User: What surface of the Streptococcus sp. DD12 transcriptional regulator CtsR does my minibinder cover?

Target: MKNTSDSIEAYIKQLIAQTGFAEIQRSRLADDFSVVPSQINYVLKTRFNANQGYLVESKRGGGGYIRIVRVEYSDQHQLVQEVLESIGQQISQTVFMDIIQLLYERQVLTQREGTILLAATTDDILGENAASLRANMLREILQRIDRKG

Starting binder: SDVRIVRTEVEPVGDGRARIIVPEALDGALLGDAFYRRDDSEEELYVLSAFLEPGADEVELEIIDDEDVSDEVLEEIKDLIRRAFRRELEAQRQ

The two are predicted to dock like this:
């Protein structure tokens, strides 16, 4: 038997299906479903999180506005996460080249993107802190391109 | 509704009153809401949402609306909801 949390989830999914996003005033939705507002927050936390492909943005005021957008992670999400977990605080130029080659072979990067990244991240260009800069840059880039939208 | 209100508290805070709601736990997690109304207003403001995962040691608090709520009142309300959660956890050990 369907519970109130399932009904709230279904309603939010219906809004997203209609327009690509949902905007919700937490207090009004809680009144509509005859629940306390914290149950709305619970549904958002457990059924509309990033692991399930949603981005939830909150704005203060007006009874607690929430904007929910469906996002698609890239098909290569697991590879990118494995690379992120494997890189340390410093990456040599050679290791960086190996990682870019892997990402190109697995179609995370295009040939042009890989070429640009290699050209911009040589020891000569980045200077004394190159290994740490390459690590920080790669981490930031991979986190951003692992999103679709 | 599949969540029942277990505990409701009303306390004077600053120039108004805070109303704290802690419903029956949902999937082992505690939920909480704090509302605030100034003595000279008819409008009640939804100020805080609180959440405690099963086994967690810190309450997650989210400020919902703090318009016309001083920092001192806000901190008092946070303390009230933390105390309400501690009382609920102790009651559940029965």
């Amino acid at each position: 038997m369907k519970n109130t949390s399932d009904s709230i989830e279904a309603y939010i999914k219906q809004l997203i299906a209609q327009t690509g996003f949902a905007e919700i005033q937490r207090s009004r939705l809680a009144d509509d479903f005859s629940v306390v507002p914290s149950q709305i927050n619970y549904v958002l936390k457990t059924r509309f999180n990033a692991n399930q492909g949603y981005l939830v943005e909150s704005k203060r005021g007006g009874g607690g506005y929430i904007r929910i957008v469906r996002v698609e992670y890239s098909d290569q999400h697991q590879l990118v996460q494995e690379v992120l977990e494997s890189i340390g605080q410093q990456i040599s130029q050679t290791v960086f080249m190996d990682i870019i080659q892997l990402l190109y072979e697995r179609q995370v990067l295009t040939q042009r993107e890989g070429t640009i990244l290699l050209a911009a991240t040589t020891d000569d260009i980045l200077g004394e802190n190159a290994a740490s800069l390459r690590a920080n840059m790669l981490r930031e880039i991979l986190q951003r391109i692992d999103r679709k939208g | 509704s599949d969540v029942r209100i277990v505990r409701t508290e009303v306390e004077p805070v600053g120039d108004g009153r805070a109303r704290i709601i802690v419903p029956e736990a949902l999937d082992g997690a505690l939920l909480g809401d704090a509302f605030y109304r100034r003595d000279d207003s008819e409008e009640e403001l939804y100020v805080l949402s609180a959440f405690l995962e099963p086994g967690a040691d810190e309450v997650e608090l989210e400020i919902i609306d703090d318009e016309d709520v001083s920092d001192e009142v806000l901190e008092e309300i946070k303390d009230l909801i933390r105390r309400a959660f501690r009382r609920e956890l102790e009651a559940q050990r029965q």

Model: It covers the target helix running through P37, S38, Y42 and K45, along with R26 and the glycine-rich loop after R60. All structures and binding effects here are computed rather than measured.

User: Binder I64 touches target R26 and shares a backbone hydrogen bond with G61. Would ordering I64V give me a better binder?

Model: Yes, it is predicted to be better and becomes the best design so far. Valine keeps the bond but leaves R26, while binder D2 gains target N3 and S5, and binder L26 loses its contacts. A slightly smaller branched residue may let the binder settle differently.

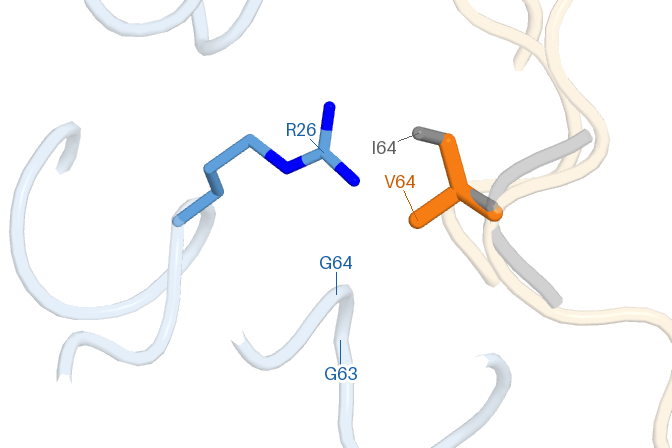
I64V is shown with target R26, G63 and G64, with the old side chain gray, the new one orange and target residues blue. Each close-up shows one of several predicted models, with close polar atoms joined by dashes; a bond that most other predictions lack is treated as absent in the text.

User: Binder R4 has no steady target contact. True or false: R4S strengthens binding.

Model: False; predicted binding is essentially unchanged, so R4 stays. Serine makes no lasting contact either, which probably explains it.

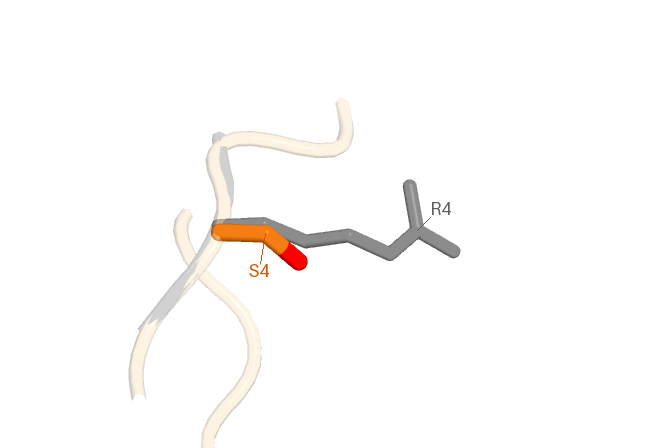
R4S is shown, with no target residue close enough to draw.

User: Binder L31 rests against target S38 and Y42. Suppose L31F were introduced. What would happen?

Model: Binding is predicted to weaken, so L31 stays. Phenylalanine reaches the same partners, while binder A25 loses target Y42. In this setting, the ring may add bulk without adding useful contact.

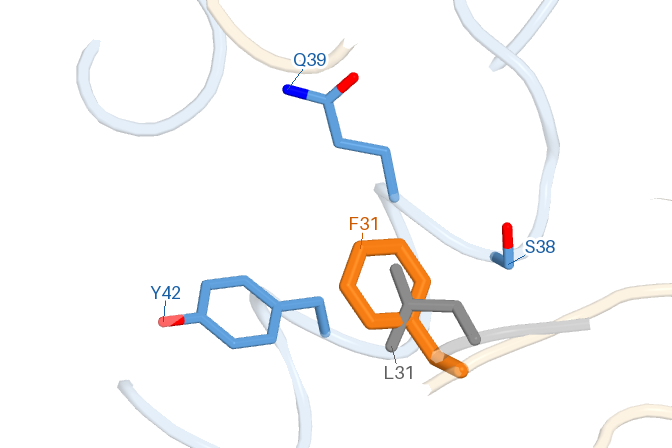
L31F is shown beside target S38, Q39 and Y42.

User: Binder F51 touches target Y42 and K45, binder E62 bonds to target R26 and S58, and binder I63 touches target R60. Would F51Y/E62R/I63Y be a better order?

Model: No, predicted binding is far worse, and the candidate is dropped. It cannot be placed reliably on the target. Arginine at 62 might repel R26, the former salt-bridge partner, but that mutation is not isolated.

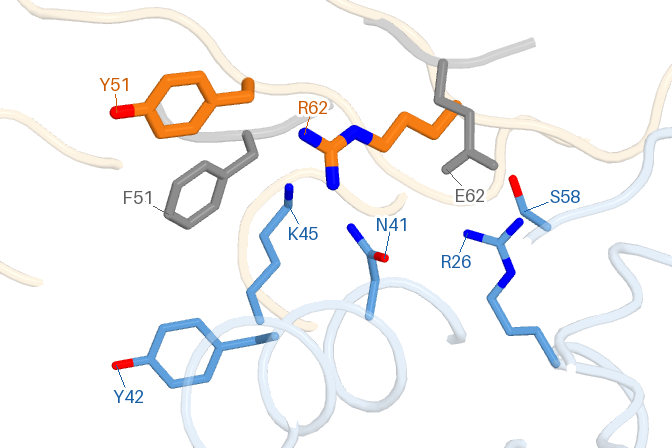
F51Y/E62R is laid onto the earlier design's pose near target R26, Y42, K45 and S58.

User: Binder V64 bonds to target G61, while binder A18 and V59 lack steady contacts. True or false: A18V/V59I/V64F strengthens binding.

Model: False; modelled binding gets weaker, so none is kept. F64 touches target R26 but loses the G61 bond, and binder I63 loses target R60. Despite contacts gained elsewhere, the ring may displace this loop, though the other mutations could contribute.

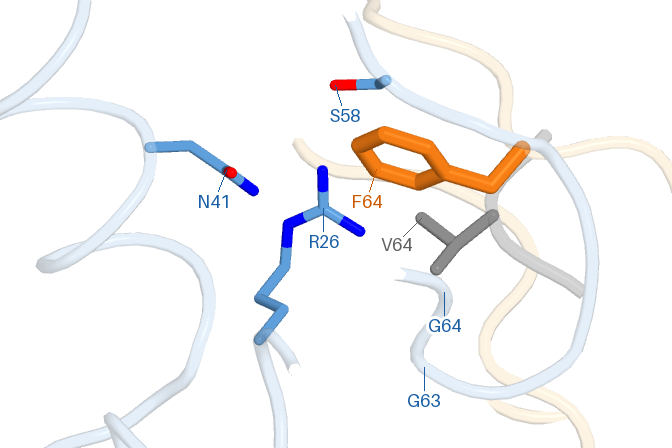
V64F is shown with target R26, N41, S58, G63 and G64.

User: Suppose that same G61-bonded valine were shortened by V64A. What would happen?

Model: Predicted binding weakens greatly, so valine stays. Alanine only grazes target R26 and loses the G61 bond. Binder D2 loses target N3 and S5, although binder P23 and L26 regain contacts. Alanine may be too small to brace the backbone for that bond.

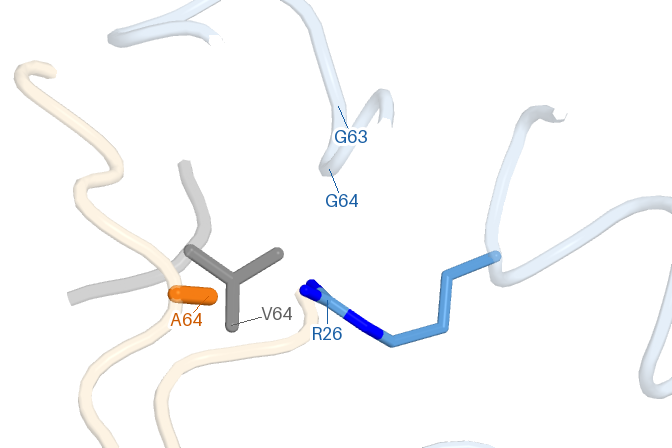
V64A is shown near target R26, G63 and G64.

User: Binder D33 sits against target P37 and S38, hydrogen-bonding to the serine's backbone and side chain. Would ordering D33H give me a better binder?

Model: No, a far worse one is predicted, and D33 stays. No dependable bound arrangement emerges. A small, negative carboxylate suits the exposed backbone NH groups at the start of a helix, and histidine probably cannot reproduce that fit.

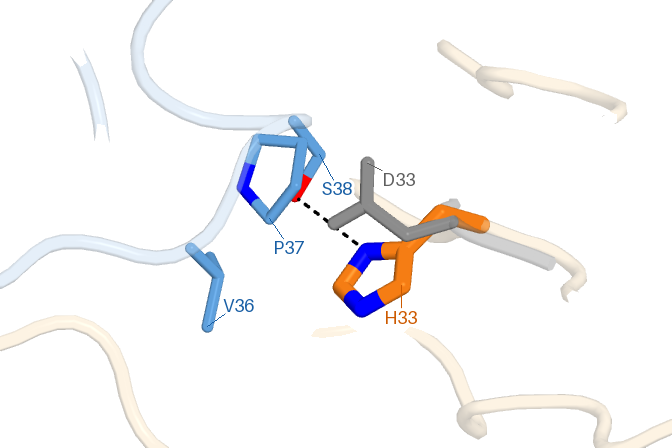
D33H is shown beside target V36, P37 and S38.

User: Binder D33 bonds to target S38, binder Y46 touches target P37, and binder F51 covers target Y42 and K45. True or false: D33Q/Y46F/F51A strengthens binding.

Model: False; computed binding is much weaker, and the candidate is set aside. Its position on the target is uncertain. Losing the aspartate may again matter, but so may removing the F51 ring or the Y46 hydroxyl.

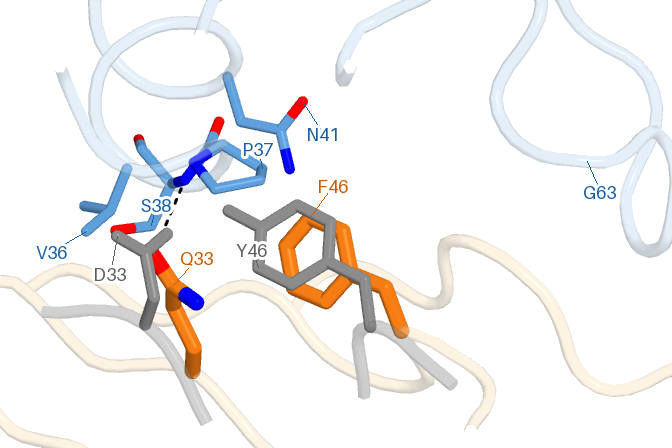
D33Q/Y46F is shown with target P37, S38 and N41.

User: Binder D2 engages target N3, S5 and Q39, binder P23 skims target V36 and S38, and binder D65 touches target G61 and bonds to G62. What would D2P/P23F/D65S do?

Model: Binding is expected to fall sharply, so none carries forward. F23 rests against V36 and S38, but P2 only contacts Q39, S65 merely brushes the glycines, and binder D33 loses target P37. The added packing probably cannot repay the lost hydrogen bonds.

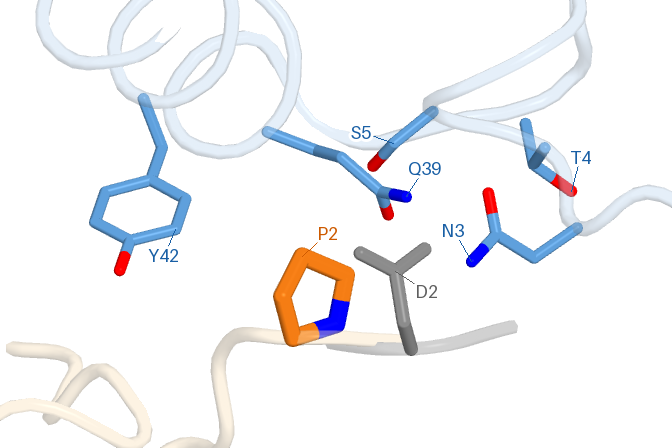
D2P is shown with target N3, T4, S5 and Q39.

User: Binder F35 touches target P37, binder F51 meets target Y42 and K45, and binder E62 bonds to target R26 and S58. Would ordering F35G/F51L/E62Q improve on what I have?

Model: No, it is predicted to bind far worse and is discarded. With no trustworthy placement, its contacts are unknown. Removing two aromatic rings and a charge plausibly strips support from several patches at once.

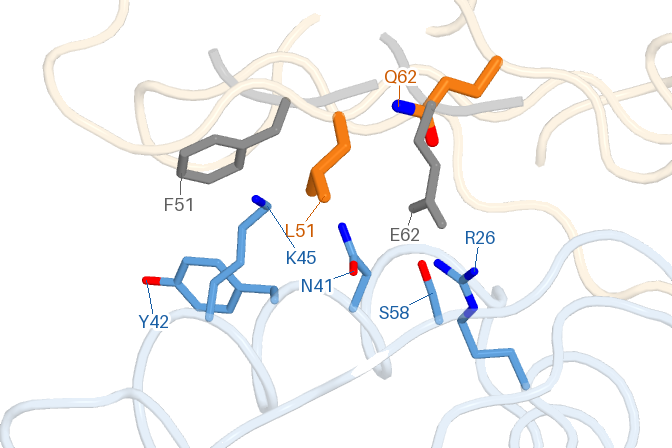
F51L/E62Q is overlaid on the earlier design's pose beside target R26, Y42, K45 and S58.

User: Binder D33, V64 and D65 hydrogen-bond to target S38, G61 and G62, respectively. True or false: D33S/V64Q/D65Q strengthens binding.

Model: False; predicted binding is far weaker, and the best design so far still carries only I64V. No convincing complex emerges, perhaps because the attachments to the target's helix and loop are disturbed together.

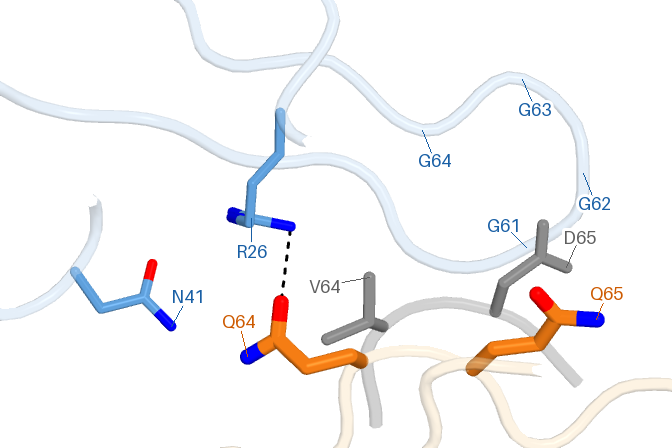
V64Q/D65Q is shown with target R26, G61, G62 and G63.

User: Binder R4, L26 and D39 currently lack steady target contacts. Suppose R4S/L26P/D39P were introduced. What would happen?

Model: Binding is predicted to improve, and all three carry forward. Binder P26 grazes target Y42, while binder S1 and D2 gain hydrogen bonds to target N3 and T4, respectively. Since R4S alone changes little, the prolines may help by stiffening their loops, though neither is tested separately.

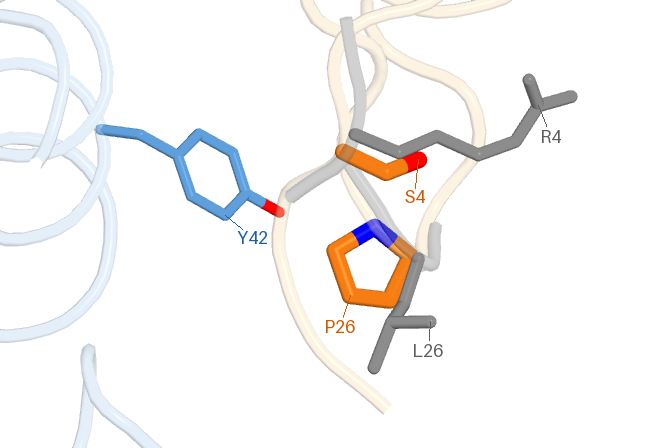
R4S/L26P is shown with target Y42.

User: Binder Y46 leans on target P37 and hydrogen-bonds to N41. Would ordering Y46L give me a better binder?

Model: No, a worse one is predicted, so tyrosine stays. Leucine keeps the P37 contact but has no hydroxyl for N41, which likely explains part of the loss. The newly gained bonds from binder S1 and D2 also disappear.

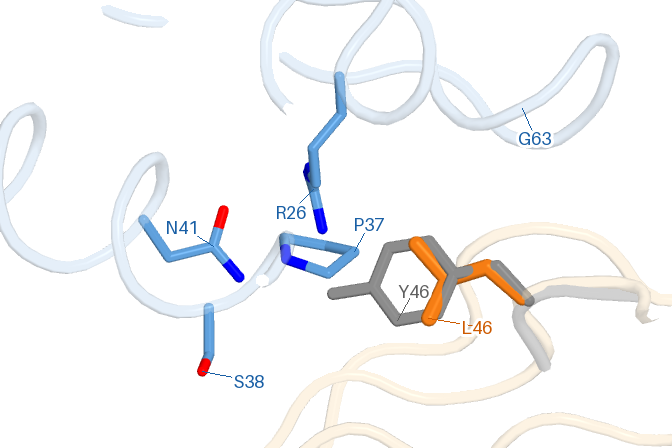
Y46L is shown near target P37, S38 and N41.

User: Binder V3 touches target Q39, binder L31 touches target S38 and Y42, and binder R17 has no steady partner. True or false: V3L/R17E/L31F strengthens binding.

Model: True, predicted binding improves, making this the best design so far. L3 contacts target S38, Q39 and Y42, and its backbone bonds to Q39. F31 spans target S38, N41, Y42 and K45, while binder E17 makes no lasting contact. L31F alone scores as a loss in the earlier background, so the ring seems to depend on its surroundings, possibly on L3 filling out the same patch.

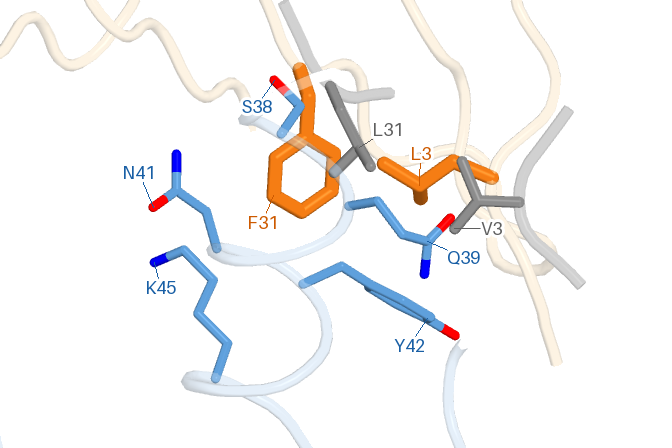
V3L/L31F is shown against target S38, Q39, N41, Y42 and K45.

User: Binder F31 spans that patch, binder I21 touches target V36, and binder Y46 meets target S27, P37 and N41. What would happen with I21L/F31V/Y46L?

Model: Modelled binding weakens, so none is adopted. L21 keeps V36, but V31 reaches only target S38 and Y42, and L46 only P37. Binder L3 also loses its bond to target Q39, although other bonds form. The smaller side chains at 31 and 46 probably cover the helix less well.

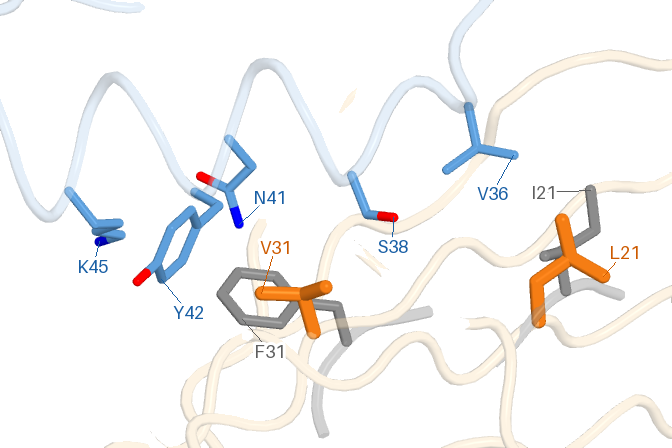
I21L/F31V is shown with target V36, S38, N41, Y42 and K45.

User: Binder A56, L61 and I81, in a loop, a strand and a helix, have no steady target contacts. Would ordering A56G/L61V/I81L give me a better binder?

Model: No, an equivalent one is predicted, so they are left out. The replacements also stay off the interface, and the fold presumably tolerates such modest changes.

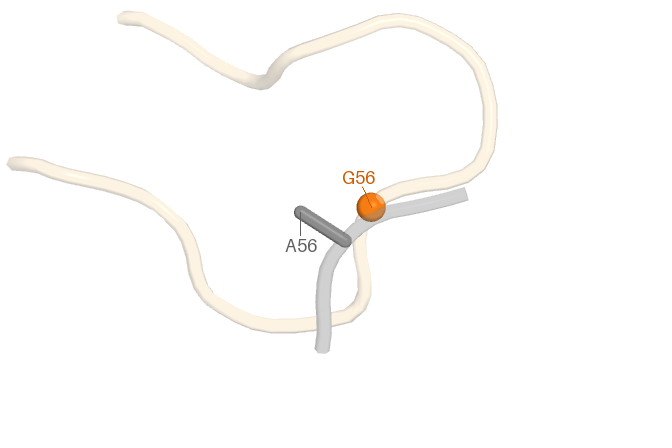
A56G is shown, with no target residue near enough to include.

User: Which design comes out best overall?

Model: The one carrying V3L/R4S/R17E/L26P/L31F/D39P/I64V, which is predicted to bind far better than the start, with a confidently modelled interface.

Its sequence: SDLSIVRTEVEPVGDGEARIIVPEAPDGALFGDAFYRRPDSEEELYVLSAFLEPGADEVELEIVDDEDVSDEVLEEIKDLIRRAFRRELEAQRQ

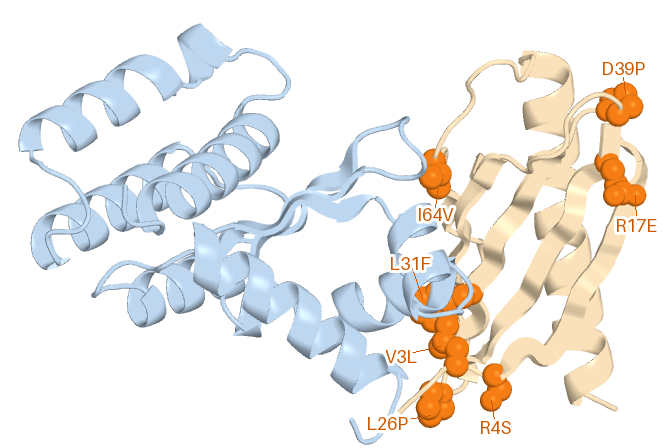
The whole final complex is shown with the target pale blue, the binder pale orange and side chains that differ from the start as orange spheres.

User: What does this target want from a binder?

Model: Along the target helix, the predictions favor a short acidic residue at binder position 33 for target S38, and a tyrosine at 46 that both touches target P37 and bonds to N41. Hydrophobic binder residues surround these bonds: F35 on target P37, F51 on target K45, and L3 with F31 over target S38 and Y42.

Beside the target's glycine-rich loop, they favor valine at binder position 64, with its backbone bonded to target G61. The best design also keeps acidic E62 and D66 opposite target R26 and R60, and uses D65 and D2 to hydrogen-bond to the target's loop and S5. Prolines at binder positions 26 and 39 may add rigidity. Support for these acids, the prolines and the hydrophobic set comes from contacts or combined mutations, so their individual worth is less certain.

The predictions argue against histidine at binder position 33, leucine at 46, alanine at 64, and combinations that remove interface rings or acids. They favor phenylalanine at 31 only alongside other changes, so a larger side chain is best judged together with its neighbors.